# Reading a Minibinder Interface, One Swap at a Time

A phenylalanine sits on one helix of the target, with side chains from two helices of a 67-residue minibinder gathered around it. The target is a KilA/APSES-type HTH DNA-binding domain-containing protein from Oscillatoriales, possibly shown only in part.

Target sequence: MGKLRSKNMNYKGLVIHCQQNGGLICLTDMWKAAGSVKSQELDKWLIQKRICERLLELVLEAKLELKPVVERTFAEQPVANSGSKKYRAWASQVRKLAKDVGLISTRGGIGGGTYAIDKIAIEYAESLSTEFRDWARNAVKERIEEEVDPELGIRRSRQRAIKNWEKQGKSSQYIGARLNSIPKEDFYEAALYEHGVKVPNDFAWCKAEVYKPIIGRTKDFREARGLKKGQNCKDAMTMEELAATDFAKVLSAKRINTLNPYGADICARISHHAGKEVAHLLNQ

Starting binder: MTMEELRAWAQSILHNYYDRMSEDDVLYLAKLFFKADKLFPAGKPSNEAELERLYEMIEEKEEELAS

Here is the predicted structure of the unmutated complex.
Amino acid sequence: MGKLRSKNMNYKGLVIHCQQNGGLICLTDMWKAAGSVKSQELDKWLIQKRICERLLELVLEAKLELKPVVERTFAEQPVANSGSKKYRAWASQVRKLAKDVGLISTRGGIGGGTYAIDKIAIEYAESLSTEFRDWARNAVKERIEEEVDPELGIRRSRQRAIKNWEKQGKSSQYIGARLNSIPKEDFYEAALYEHGVKVPNDFAWCKAEVYKPIIGRTKDFREARGLKKGQNCKDAMTMEELAATDFAKVLSAKRINTLNPYGADICARISHHAGKEVAHLLNQ
Amino acid sequence: MTMEELRAWAQSILHNYYDRMSEDDVLYLAKLFFKADKLFPAGKPSNEAELERLYEMIEEKEEELAS
């Protein structure tokens, strides 16, 4: 079984980071994705009376034993003036309670910001715009569902791929070829995993070695075919190239399973040799 | 048959039988399909006779894999 990985969300090309533990969603990224409007800054939103009261309710829901603390904090609420020093101190106390029970988390550095649970993230999205709210509700719902059922995530990823290929103008026959190649890709990746290939860079290395004899170096192929950084080389392959790489991956997997090697270096060499044999047949 | 249909046929065989094919089966079928693909367009009589022979060989291997 491969690593369980938290899936980031994407809004109109902008990444919204999610933490693997607890399912927390970056509110700072949501603010940026919604246009970085100054009046909607997270610091201004989190001190609103309604939001602070909501946070206290959620703290109680998370830890019933904190009822005395929650009730005392409600009672200590200053007269409404979010600009006052007294109010800001009270709001900071509310935020500390929320952090203590895991509703909110703060991290620095790249990918840093304020992270929060789905309920809070949805409320923040509602404050940003109707369009963003609707997107966020669906994205958060899907993410939670996929944390519980990883195979649902796989199925949805296939559906998104189909939509993307249709948007690129690919024929139904081409899309069928891409979908049919997925089980062969899975077969090849399973063989690699079982023989000591564990990290994404090593998987990519083995695949590049299969491709090299058929389409050349992936760097050169990407440049020649106008692929964007990170775009799948298969998006620019002809059906002939797709078939050849599928044959080569199946051959590679079978050889790896038969020879029973261990480690990415030897698997990459076996993969390269299989690619060369298929390329030889292709070019005869 | 068209070139497009030939390529779809290759994908179909791999889709249905990749897990039971030997290394030799993979290379044999790859060889036959790539050779057939090079004989298009099928309008020349000599190409059509060779394509028909290749189709028969592919069909025979597919039947073997299906059994």

Every structure and binding outcome here is a computer prediction, not a measurement. Each mutant is built on and compared with the working design, the best sequence so far.

## Gln11Lys

Does Gln11Lys, in helix 1, make the binder less effective?

Result: Yes, it is predicted to be far less effective. Gln11 hydrogen-bonds to target Asp246, whereas the mutant cannot be placed reliably on the target. Lysine might seem to suit an aspartate, but target Lys184 is also nearby, so charge repulsion is one possible cause. Glutamine stays.

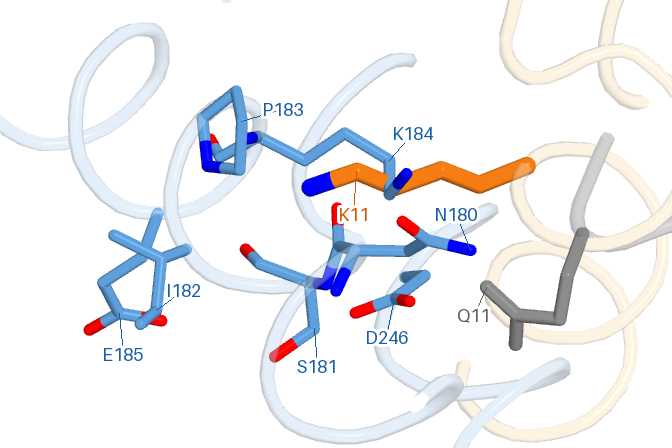
Gln11Lys is overlaid on the earlier pose near target Asn180, Lys184 and Asp246, with the old side chain gray, the new one orange and target residues blue. Only one of the repeated predictions is pictured each time, with dashes for its possible hydrogen bonds; some don't hold up in repeat predictions, and the text doesn't count them.

## Leu29Trp

Is Leu29Trp, in helix 2, favourable or unfavourable for binding?

Result: Neither; it is predicted to be about neutral. Leucine rests against Phe247, the target's central phenylalanine, which the larger tryptophan only grazes. Other changes may cancel out: binder Phe33 gains contact with target Ala243, for example, while binder Gln11 loses its hydrogen bond. We keep leucine.

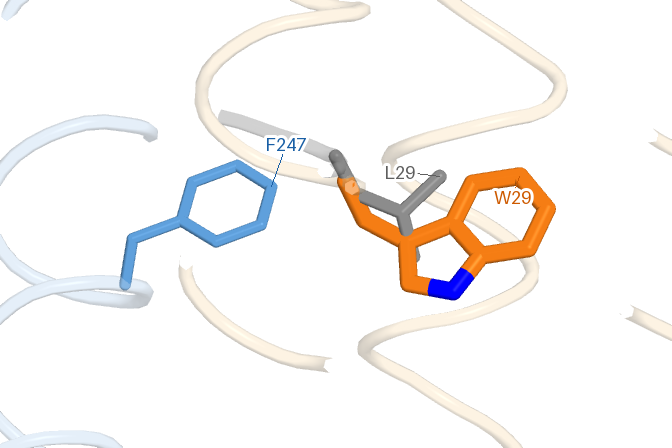
Leu29Trp is shown with target Phe247.

## Leu14Arg

Is binding gained or reduced with Leu14Arg, in helix 1?

Result: Predicted binding is greatly reduced. Leu14 nestles against target Lys184, Asp246 and Phe247, and with arginine no dependable bound arrangement emerges. Burying a long, charged side chain here probably costs more than the nearby aspartate can repay. The swap is dropped.

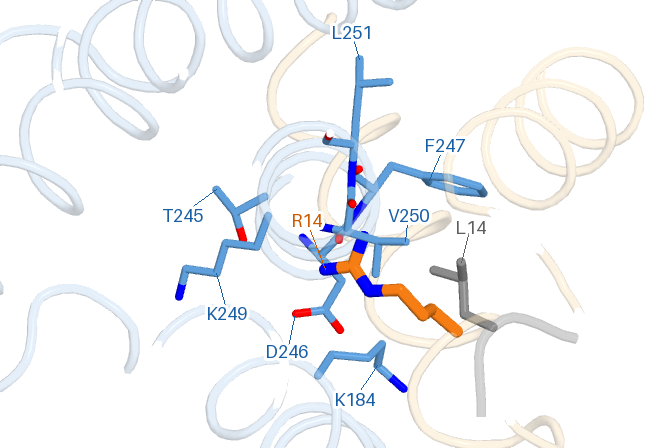
Leu14Arg is overlaid on the earlier pose among target Lys184, Asp246, Phe247 and Val250.

## Ala10Met

Does Ala10Met, in helix 1, leave the binder less effective?

Result: No, it is predicted to be more effective. Neither alanine nor methionine holds a steady target contact here, so the benefit may be indirect. Binder Phe33 now meets target Ala243 and Phe247, and binder His15 hydrogen-bonds to target Lys184. Meanwhile, binder Arg7, Gln11 and Leu27 let go of target Met239, Asp246 and Leu281, respectively.

Perhaps the longer nonpolar side chain adjusts how the binder's helices sit together. Met10 joins the working design.

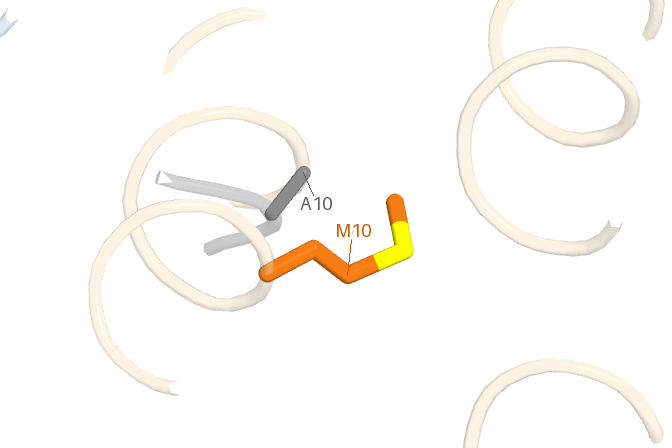
Ala10Met is shown with no target residue close enough to draw.

## Leu27Tyr

Would you call Leu27Tyr, in helix 2, favourable or unfavourable?

Result: Strongly unfavourable for predicted binding. Leu27 lies against target Leu251, while the tyrosine mutant finds no convincing placement. A rigid ring with a polar tip may be a poor match for a spot that fits leucine's shape. Leucine remains.

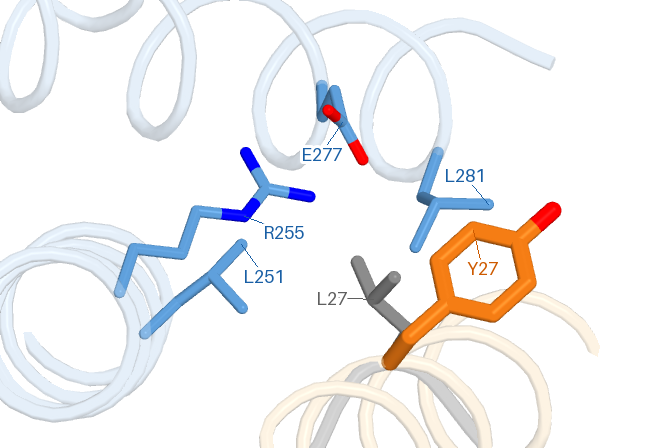
Leu27Tyr is overlaid on the earlier pose near target Leu251, Arg255, Glu277 and Leu281.

## Leu27Gly

Is binding gained or reduced with Leu27Gly?

Result: Sharply reduced, by prediction. Again the complex is too uncertain to read contacts from. Glycine has no side chain to offer target Leu251 and tends to loosen helices. With larger and smaller replacements both faring badly, this position seems to prefer a medium-sized nonpolar residue, and we retain leucine.

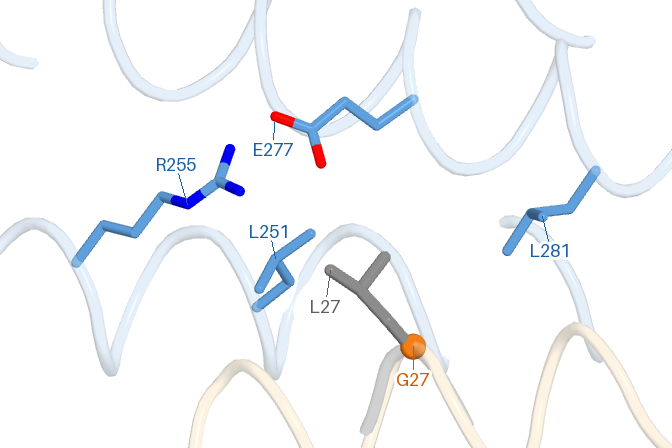
Leu27Gly is overlaid on the earlier pose beside target Leu251, Arg255, Glu277 and Leu281.

## Tyr18Pro

Does Tyr18Pro, in helix 1, render the binder less effective?

Result: Yes, much less effective in the prediction. Tyrosine spreads across target Pro183, Lys184, Phe187 and Val250. Proline keeps only Phe187 from that set, although the backbone hydrogen bond to target Lys254 survives. Nearby, binder His15 loses target Asn180 and Lys184, and binder Asp19 loses its backbone bond to target Lys254.

Proline lacks the amide hydrogen that a helix relies on, so backbone distortion may matter more than the missing ring. Tyrosine stays.

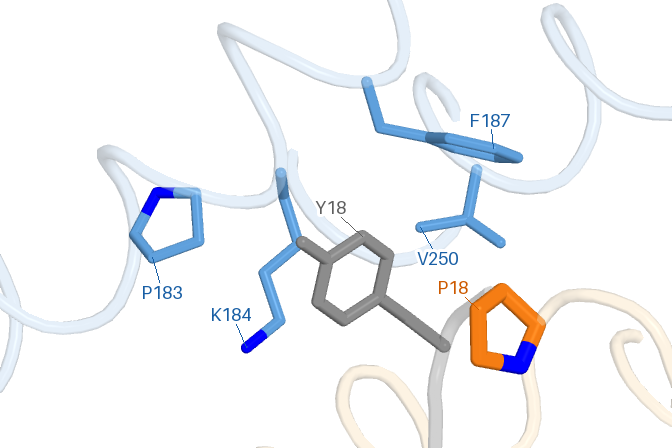
Tyr18Pro is shown with target Pro183, Lys184, Phe187 and Val250.

## Asp37Ile

Is Asp37Ile, in helix 2, favourable or unfavourable for binding?

Result: It is predicted to be favourable. Asp37 has no lasting partner in the working design, and in the starting design it lies near the like charge of target Glu240. Isoleucine settles against target Met239 and Glu240, plausibly replacing an unhelpful charge with useful packing.

Helix 1 changes partners too. Binder Met3 reaches target Met239, and binder Met10 reaches target Ala243 and Asp246, while some contacts with target Asn180, Pro183 and Lys184 disappear. Ile37 joins Met10 in the working design.

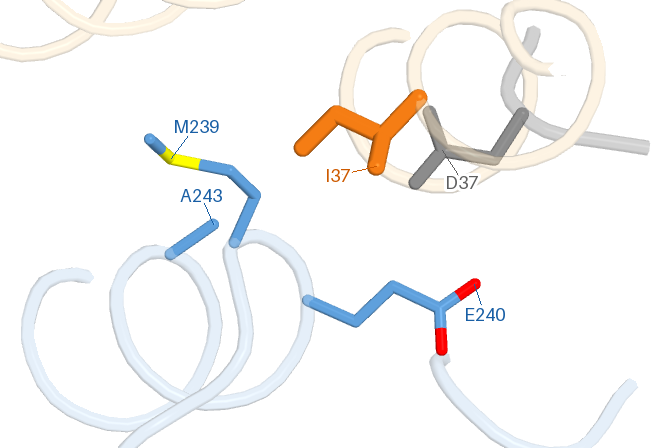
Asp37Ile is shown with target Met239, Glu240 and Ala243.

## Tyr18Glu

Is binding gained or reduced with Tyr18Glu, in helix 1?

Result: Neither; predicted binding is about unchanged. In the working design, tyrosine touches target Phe187, Val250, Ala253 and Lys254 and hydrogen-bonds to Asn257. Glutamate keeps Phe187, Val250 and the backbone bond to Lys254, and adds a salt bridge to target Lys184. The binder shifts, and its Leu27 leaves target Leu251.

The salt bridge may offset the lost contacts, and glutamate, unlike proline, is comfortable in a helix. With no clear gain, we keep tyrosine.

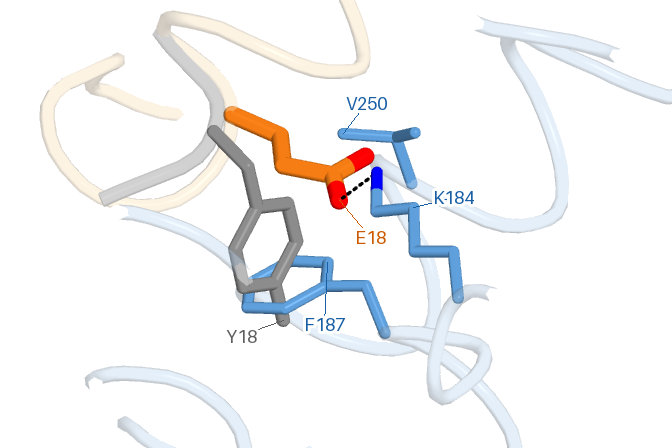
Tyr18Glu is shown near target Lys184, Phe187 and Val250, with the old binder overlaid on the new pose.

## Phe34Trp

Does Phe34Trp, in helix 2, make the binder less effective?

Result: Yes, predicted binding is far worse. Phe34 occupies a nonpolar pocket of target Ala243, Ala244, Phe247, Val278, Leu281 and Leu282. Of these, tryptophan retains only Leu282, also hydrogen-bonding to its backbone, and it picks up target Glu240. Binder Lys38 loses its hold on both residues.

The double ring is probably too large for the pocket, and a hydrogen bond at the rim seems poor compensation. Phenylalanine remains.

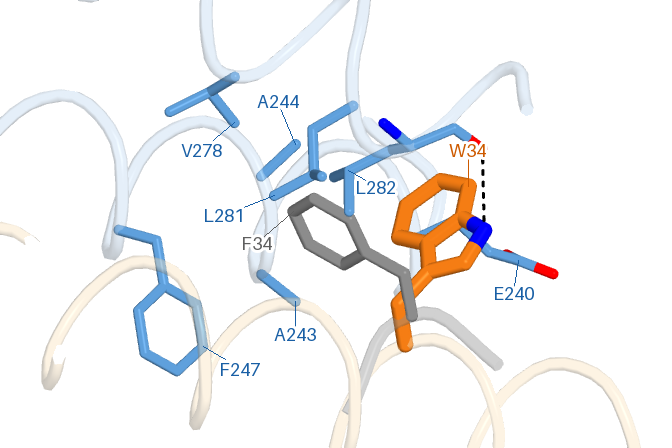
Phe34Trp is shown among target Glu240, Ala243, Ala244, Phe247, Val278, Leu281 and Leu282.

## Thr2Asn

Is Thr2Asn, in the binder's N-terminal loop, favourable or unfavourable?

Result: Neither; the prediction looks neutral. Neither small polar side chain engages the target steadily, so there is probably little to gain or lose. Threonine stays.

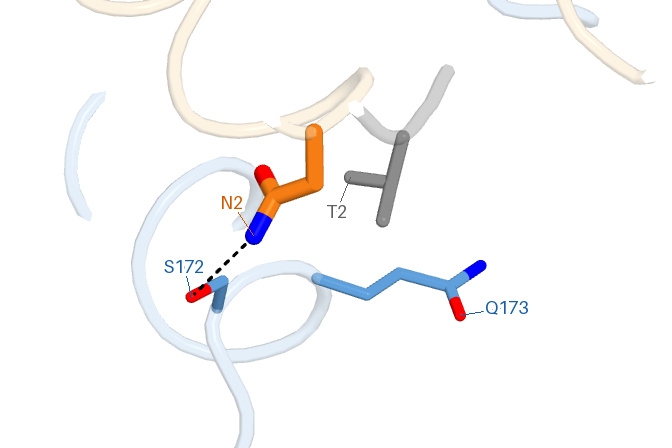
Thr2Asn is shown with target Ser172 and Gln173.

## Thr2Ser

Is binding gained or reduced with Thr2Ser?

Result: Neither; computed binding is about the same. Serine keeps the hydroxyl and drops a methyl group, with no persistent target contact before or after. The swap is not carried forward.

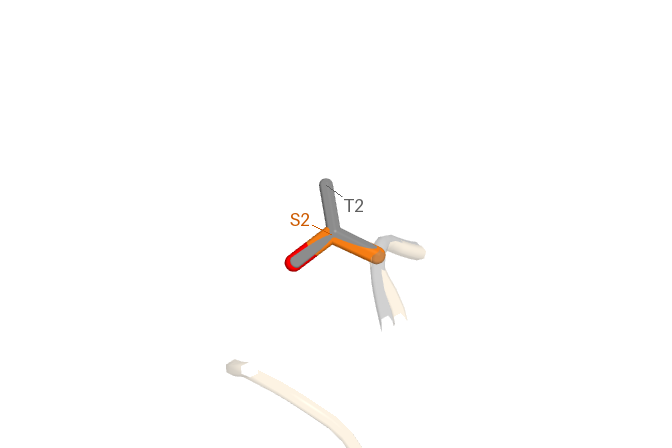
Thr2Ser is shown with the old binder overlaid on the new pose and no target residue near enough to draw.

## Lys38Glu

Does Lys38Glu, in helix 2, leave the binder less effective?

Result: No; it is predicted to be about equally effective. Lysine leans on target Glu240 and Leu282 and hydrogen-bonds to the Leu282 backbone, whereas glutamate makes no steady contact. Those losses do not explain a neutral outcome, though exposed contacts at an interface edge often contribute little. We keep lysine.

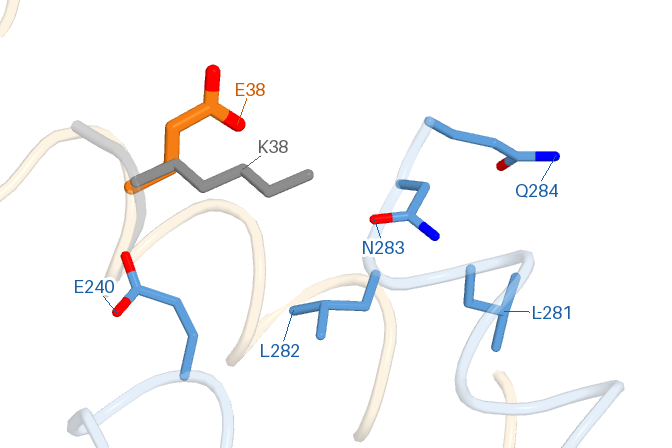
Lys38Glu is shown near target Glu240, Leu282 and Gln284.

## Thr2Gln

Would you judge Thr2Gln, in the N-terminal loop, favourable or unfavourable?

Result: Neither; modelled binding hardly moves. Glutamine has a longer reach than threonine but likewise finds no stable partner on the target. The working design is unchanged.

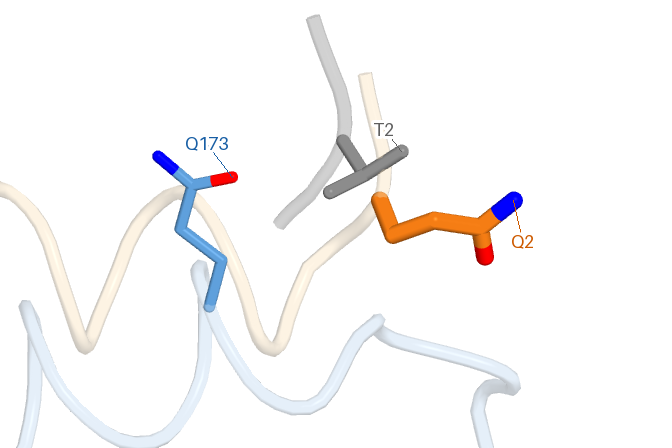
Thr2Gln is shown with target Gln173.

## Thr2Tyr

Is binding gained or reduced with Thr2Tyr?

Result: Neither; it is predicted to stay about level. Even a large aromatic ring forms no lasting contact, which suggests that binder position 2 lies outside the interface. Threonine is retained.

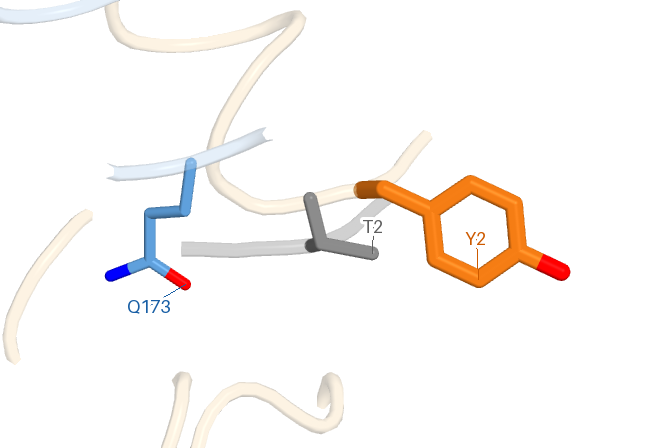
Thr2Tyr is shown beside target Gln173.

## The design with Ala10Met and Asp37Ile

The best design overall carries Ala10Met and Asp37Ile. It is predicted to bind far better than the start, with a confidently modelled interface.

Final binder: MTMEELRAWMQSILHNYYDRMSEDDVLYLAKLFFKAIKLFPAGKPSNEAELERLYEMIEEKEEELAS

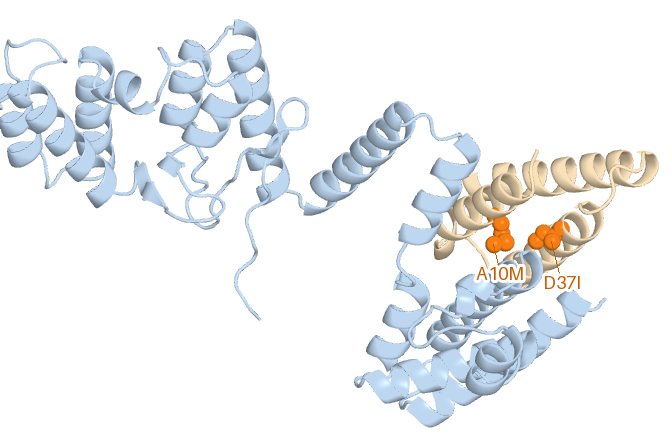
The whole complex shows the target in pale blue and the binder in pale orange, with the Ala10Met and Asp37Ile side chains as orange spheres.

So what does this target want? The predictions favour a nonpolar face on two intact helices, fitted around target Phe247. On the binder, that means leucine at 14 against target Phe247 and Val250, leucine at 27 against target Leu251 and Leu281, and phenylalanine at 34 in the pocket beside them. Methionine at 10 and isoleucine at 37 extend this face toward target Ala243 and Met239.

Binder position 18 accepts tyrosine or glutamate, both compatible with a helix and able to reach target Phe187 and Val250. Positions 2, 29 and 38 tolerate the swaps tried. Binder Glu23 forms a salt bridge with target Arg255, though no mutant tests its worth.

The predictions argue against lysine at binder position 11, arginine at 14, proline at 18, tyrosine or glycine at 27, and tryptophan at 34. At the centre of this site, they favour uncharged side chains that match the space available.